# A nanobody against a Rap1a immunity protein

The target, a Rap1a immunity protein domain-containing protein from Agrobacterium vitis: MRLFFFVVLTALTGTPASALTSAELLQSDQNYARGYLWGALNSYLLLVSPEANGDNEKARASRLKCLQNAKINDRIFHQAVIGYINLNPRALTEDAVGPMIRTLIEICER

The starting binder, a 114-residue nanobody: QVQLVESGGGLVQAEGSLRLSCLVSGDVSLDGYVGWYRQAPGKQREFVARILPADIIVYADSVRGRFTISKDNSKKTLYLQMGSLQPEDTAVYYCRLRSRGDYWGQGTQVTVSS

Folding the sequences together gives this model.
Amino acid sequence: MRLFFFVVLTALTGTPASALTSAELLQSDQNYARGYLWGALNSYLLLVSPEANGDNEKARASRLKCLQNAKINDRIFHQAVIGYINLNPRALTEDAVGPMIRTLIEICER
Amino acid sequence: QVQLVESGGGLVQAEGSLRLSCLVSGDVSLDGYVGWYRQAPGKQREFVARILPADIIVYADSVRGRFTISKDNSKKTLYLQMGSLQPEDTAVYYCRLRSRGDYWGQGTQVTVSS
Repeated sequence: MRLFFFVVLTALTGTPASALTSAELLQSDQNYARGYLWGALNSYLLLVSPEANGDNEKARASRLKCLQNAKINDRIFHQAVIGYINLNPRALTEDAVGPMIRTLIEICER
Repeated sequence: QVQLVESGGGLVQAEGSLRLSCLVSGDVSLDGYVGWYRQAPGKQREFVARILPADIIVYADSVRGRFTISKDNSKKTLYLQMGSLQPEDTAVYYCRLRSRGDYWGQGTQVTVSS
């Protein structure tokens, strides 16, 4: 039974606990969803290899400055991602990281 | 039948101020993505300011600190308060609503003389 929700054997192929769909995110506890999204955002922005192309590093630096200028915190970002999903119903079946990235783009791009 | 109608444009001297309004009509709310864009002659349309869900406000670097975007949901009106205007702010200003659909106004001319 315990192997179903945090099965170590599935860590190599992606686990249910680490790959929430947008629908699952909407139904989850708000504190959990907030932490999940903030952690995913920080991993996306801050843990990229130094050997990444210069364009990727510029884009990341620009997005970090953008988030700072927009005064984005974990609570606000969570609500923005929820707002994106609600306005884009096709996102419900995607992994929540997809809508998260698109929300970042909406905040930081023209 | 969603319509966006801009108003408040005109001629103003440099360092002056102007307030643009965008009245939204039809079966739509301002809960989506709402914003202002501008297009100077011979240039591509560029982002100016946007309000996102959770009332996140974003400005283009060129207008940050000089322009203020706001909305009034009860009046279904989007505003752009423009201060410290410079000749390079001269453009047609468009409001945009992105919700279920993507709607644009027809634009209002802002001309800043030196």

The site is mostly helical. It offers the hydrophobic target residues I72, I76, L87 and I107, a stretch from Q79 to G83, and the charged E106 and R110. Numbering runs sequentially along each chain rather than by an antibody scheme.

All structures and binding effects here come from computation, not measurement. Each round alters the reference, meaning the best design so far, and is compared with it.

## CDR2 and the surface around E106 and I107

The binder's R50, in CDR2, hydrogen-bonds to the backbone of the target's E106 and E109. Is the nanobody predicted to be a worse binder after R50Q?

No, it is predicted to bind better, and this becomes the reference. Q50 keeps the bond to the E106 backbone and gives up E109, while the binder's Y59 gains a backbone hydrogen bond to the target's R110. Glutamine may suit the spot because it can still donate a hydrogen bond without bringing a positive charge near R110.

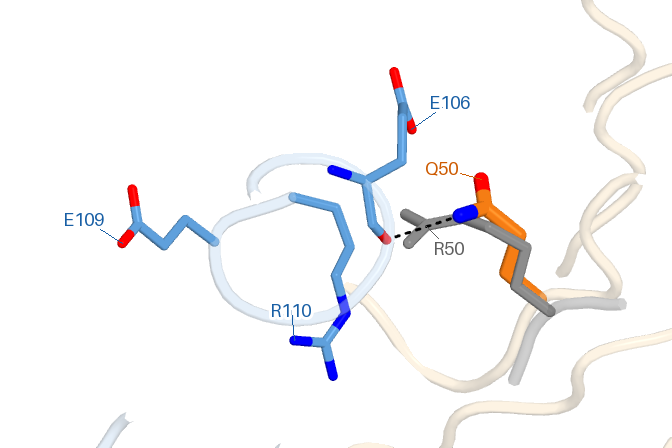
R50Q near the target's E106, E109 and R110, with the old side chain in gray, the new one in orange and target residues in blue. The close-ups each come from a single predicted structure, whose polar contacts are dashed; the discussion ignores those that don't recur across predictions.

Also in CDR2, L52 rests against the target's E106 and I107. Is L52G harmful or helpful?

Harmful, the prediction suggests, so leucine stays. G52 has no lasting contact with the target, and the Y59 bond to R110 disappears. Some packing is gained nearby, including the binder's A54 against the target's A80, but it probably cannot make up for the missing hydrophobic side chain.

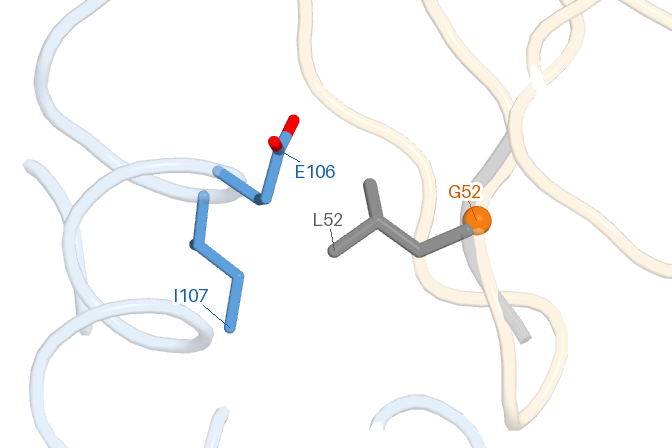
L52G beside the target's E106 and I107.

L52 lies on E106 and I107, and R100 in CDR3 lies on the target's P89. How do L52I and R100F rate as a joint modification?

Most likely beneficial for predicted binding, and both are carried forward. I52 packs against I107, while F100 covers the target's L87 as well as P89. The binder's Y37 and Q50 gain hydrogen bonds to R110 and E106 respectively, A54 meets A80, and the Y59 bond is lost. Both new side chains plausibly suit their nonpolar partners, but neither can be credited alone.

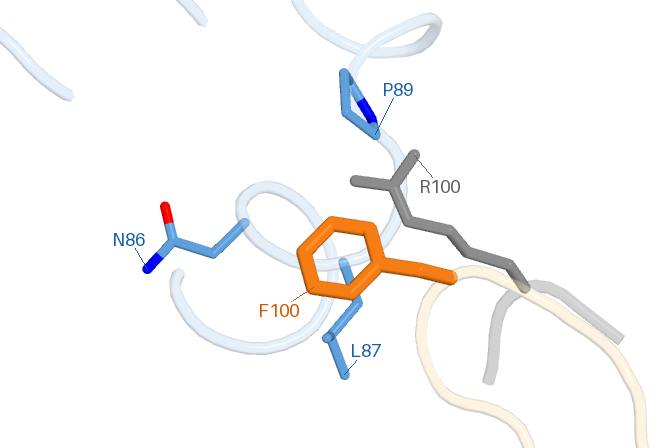
R100F with the target's N86, L87 and P89.

## CDR3 and CDR2 along the hydrophobic patches

The binder's S99, in CDR3, only grazes the target's L87. Is predicted binding impaired by S99V?

No, it is roughly preserved, and the reference keeps serine. V99 makes just as little contact with L87. Valine is more hydrophobic, but it is probably too short to make use of that surface.

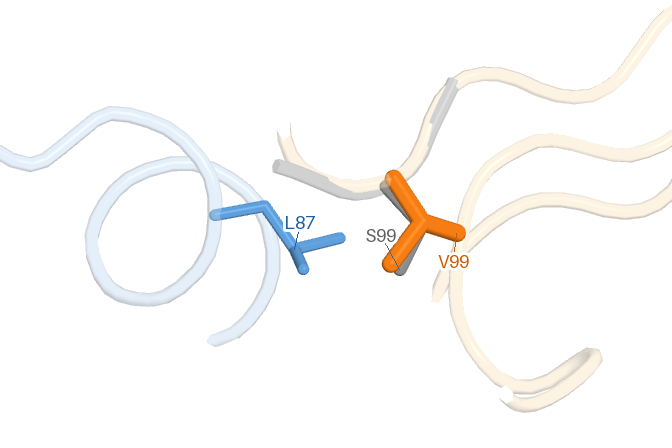
S99V near the target's L87.

In CDR2, I52 packs against the target's I107. What is the verdict on I52S: tighter, looser or the same binding?

Much looser, as predicted, and isoleucine is retained. The variant cannot be placed on the target with confidence, so its contacts are unknown. Taken with the glycine result, this suggests that position 52 needs a sizeable nonpolar side chain against I107.

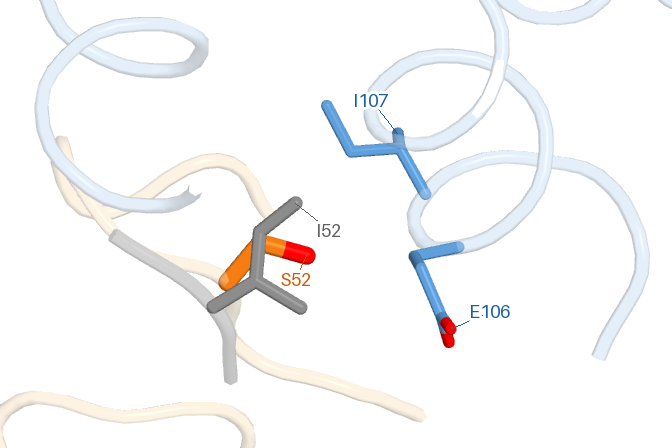
I52S with the target's E106 and I107.

I56, further along CDR2, nestles among the target's I72, I76 and I107. Does I56W make for a worse binder in the model?

Yes, a far worse one, so I56 stays. W56 touches K71, I72 and I76 and hydrogen-bonds to the backbone of A70, but it leaves I107. The binder's V58 also shifts from I107 to A70, A54 loses A80, and Q50 loses a hydrogen bond to E106. Although Y33 and Y37 gain some packing, the large ring seems to push CDR2 out of its fit.

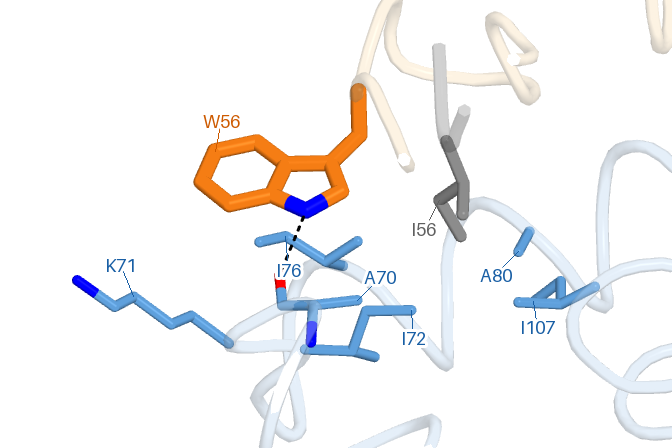
I56W among the target's A70, K71, I72, I76, A80 and I107.

Back in CDR3, S99 still makes only glancing contact with the target's L87. Is S99Y harmful or helpful?

Helpful, going by the prediction, and the variant becomes the reference. Y99 packs properly against L87. Its long, flat side chain likely spans a gap that neither serine nor valine can cross.

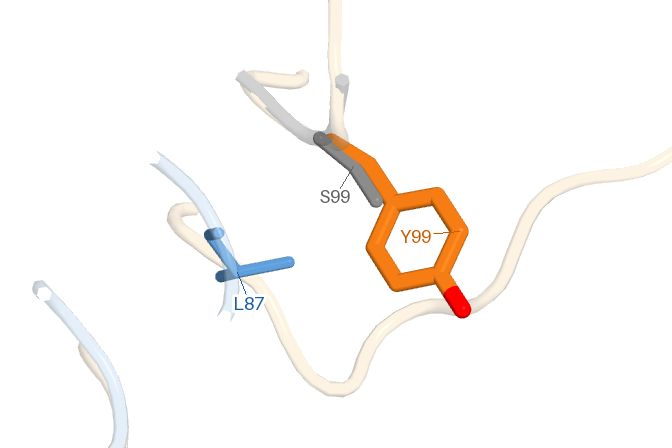
S99Y beside the target's L87.

## CDR1 and its neighbors around L87

The binder's D31, in CDR1, just brushes the target's L87. How does D31S rate as a change to predicted binding?

Neutral, most likely, and it is not adopted. S31 has no persistent contact with the target. The aspartate seems to contribute little at this edge of the interface, so removing its charge hardly matters.

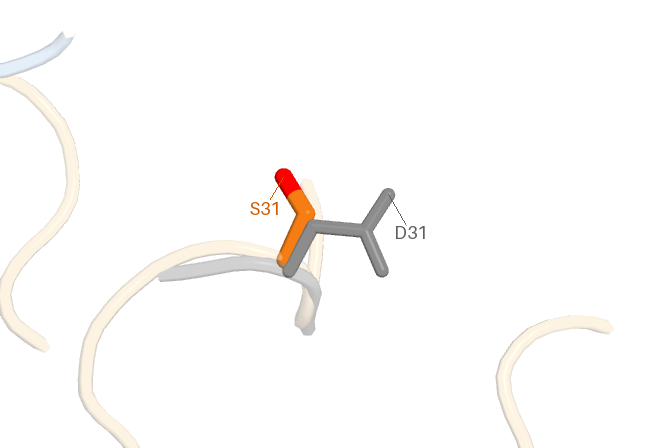
D31S, with no target residue close enough to be drawn.

Y33, in the same loop, lies against both L87 and E106 of the target. Is modelled binding impaired by Y33G?

Yes, severely, and tyrosine is kept. G33 makes no stable contact, and the hydrogen bonds from Y37 to R110 and from Q50 to E106 are lost too. The binder's R96 is no longer close to the like-charged R110, but that relief does not compensate. The ring probably both covers target surface and steadies the pose that these hydrogen bonds need.

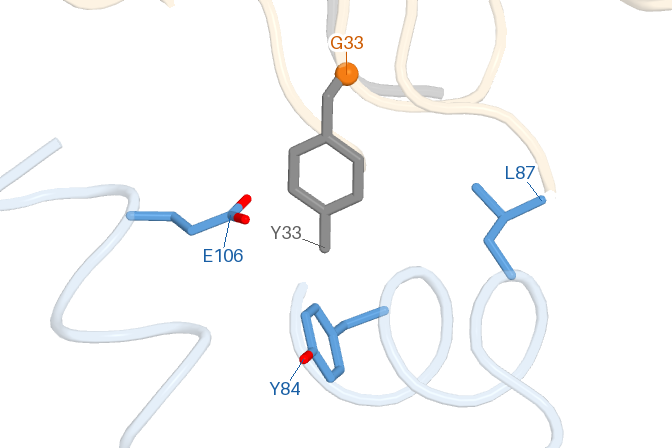
Y33G with the target's Y84, L87 and E106.

G32 in CDR1 has only a faint contact with the target's L87, while F100 in CDR3 now lies across N86, L87 and P89. Do G32L and F100W together give tighter, looser or the same binding?

Far looser, according to the prediction, and neither is kept. No reliable binding arrangement emerges. Both substitutions add bulk near L87, so crowding is plausible, and losing glycine could also strain CDR1. The round cannot show which is responsible.

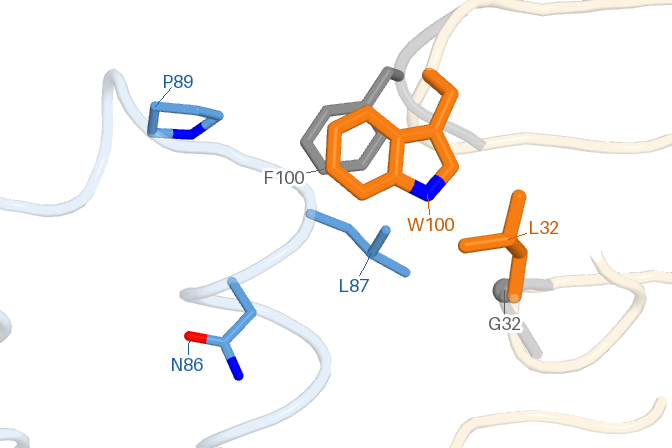
F100W and G32L near the target's N86, L87 and P89, with the variant laid onto the earlier design's pose.

V58 in CDR2 touches the target's I107, and Y99 in CDR3 rests on L87. Is the design expected to bind worse than the reference after V58I and Y99S?

Yes, much worse, and the reference stands. I58 still packs against I107, but S99 scarcely reaches L87, and Q50 loses a hydrogen bond to E106. Returning to serine undoes an earlier gain, which likely explains part of the drop. The larger residue at 58 may add to it, though V58I is not tested by itself.

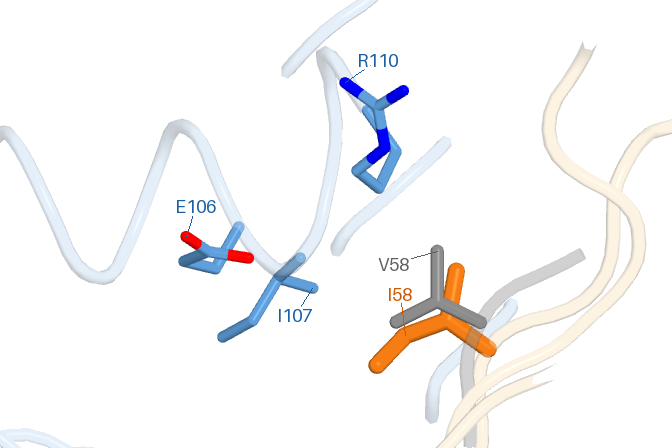
V58I with the target's E106, I107 and R110.

The reference has Y99 packed against the target's L87. Is Y99L harmful or helpful?

Very harmful to predicted binding, apparently, so tyrosine remains. L99 still packs against L87, yet the neighboring F100 loses the target's P89. Across serine, valine, leucine and tyrosine, neither hydrophobicity nor contact with L87 is enough. The aromatic shape may also help hold CDR3 in position.

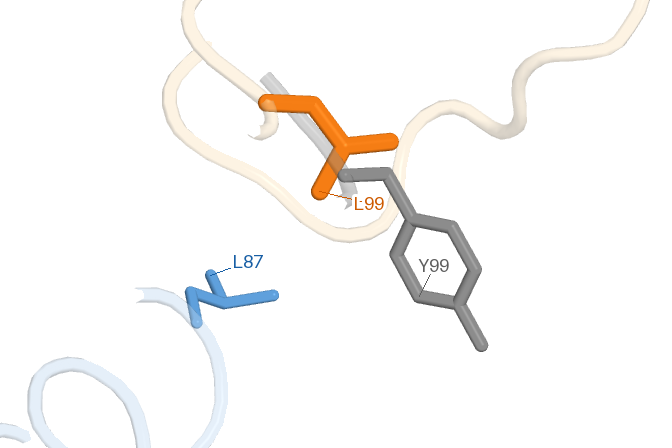
Y99L beside the target's L87.

In CDR1, Y33 bridges the target's L87 and E106. How does Y33E rate as a modification?

Most likely very harmful to modelled binding, and it is dropped. E33 loses the packing and puts a negative charge next to the negative E106. The binder's R98 is no longer near the like-charged R110, but this does not rescue the design. Since glycine also fares badly here, the missing ring is probably the shared problem, with repulsion an added cost.

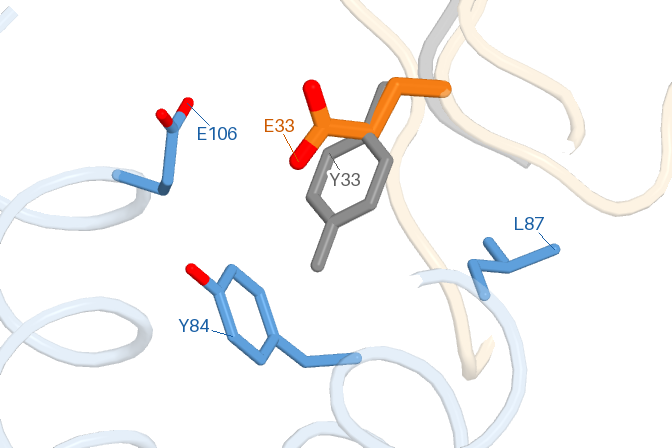
Y33E with the target's Y84, L87 and E106.

## The interface at R110, A80 and E106

The binder's R96, in CDR3, sits close to the target's R110, which is also positive. Is predicted binding impaired by R96Y?

Yes, it is, and arginine stays. Y96 forms no consistent contact with the target, and R98 also ceases to lie near R110. Separating like charges would ordinarily help, so the contacts do not explain this result.

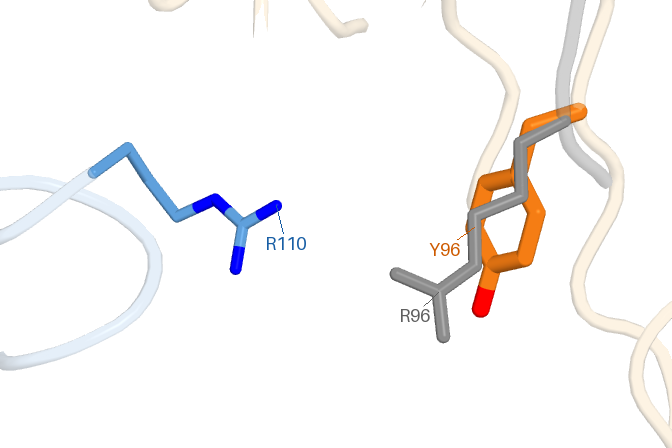
R96Y near the target's R110.

A54, in CDR2, fits against the target's Q79 and A80. Is binding tighter, looser or the same with A54V?

It is computed to be much looser, so alanine is retained. V54 touches Q79 but not A80, while the binder's I56 loses I107 and Y37 loses its hydrogen bond to R110. The loop probably runs so close to the helix that a branched side chain levers it away.

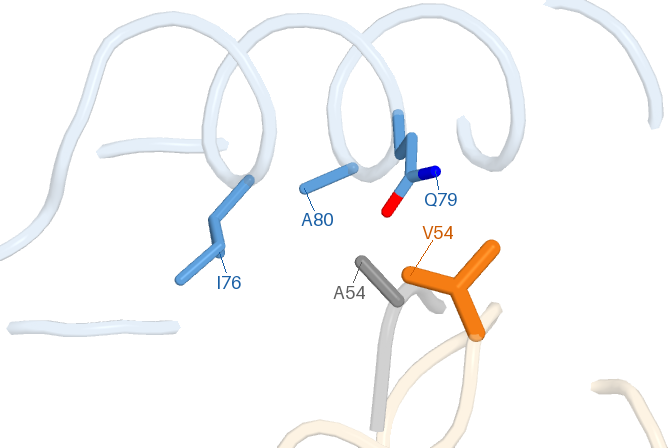
A54V with the target's I76, Q79 and A80.

R98, in CDR3, forms a salt bridge with the target's E106 and also lies near the positive R110. Is the nanobody a worse binder after R98S?

Yes, it is predicted to bind worse, and the reference is unchanged. S98 does not keep hold of any target residue. The attraction to E106 seems to be worth more than any repulsion from R110 costs.

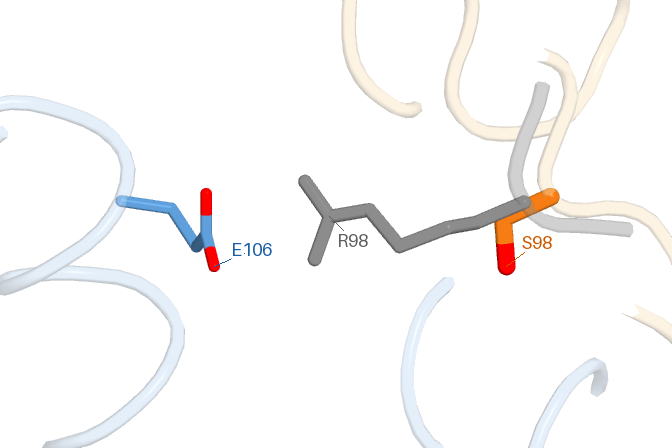
R98S beside the target's E106.

## The whole interface

The best design overall carries R50Q, L52I, S99Y and R100F. It has a confidently modelled interface and is predicted to bind far better than the starting nanobody.

Its sequence: QVQLVESGGGLVQAEGSLRLSCLVSGDVSLDGYVGWYRQAPGKQREFVAQIIPADIIVYADSVRGRFTISKDNSKKTLYLQMGSLQPEDTAVYYCRLRYFGDYWGQGTQVTVSS

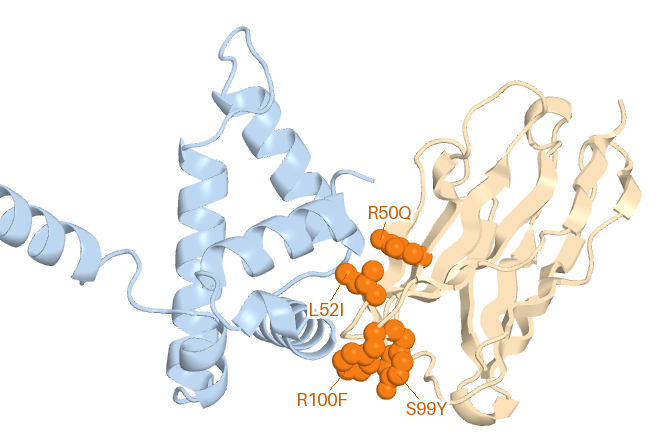
The whole final complex, with the target in pale blue, the binder in pale orange and side chains that differ from the start as orange spheres.

What does this target want from a binder? The predictions favor closely fitted aliphatic side chains in CDR2, with I52, I56 and V58 gathered on the target's I107, I56 also reaching I72 and I76, and a small A54 against Q79 and A80. Around the target's L87 they favor aromatic rings: Y33, Y99 and F100, although phenylalanine's benefit is seen only together with L52I. For the target's E106, they favor hydrogen bonds from a neutral Q50 and a salt bridge from R98. The binder's framework meets R110 through Y37 and F47.

The predictions argue against glycine or serine at 52, against glycine or glutamate at 33, against leucine at 99, and against the extra bulk of W56 or V54. The pairs G32L with F100W and V58I with Y99S are also disfavored, while position 31 tolerates serine. Nearness to R110 is not reason enough to remove R96 or R98, since predicted binding weakens with the replacement tried for each.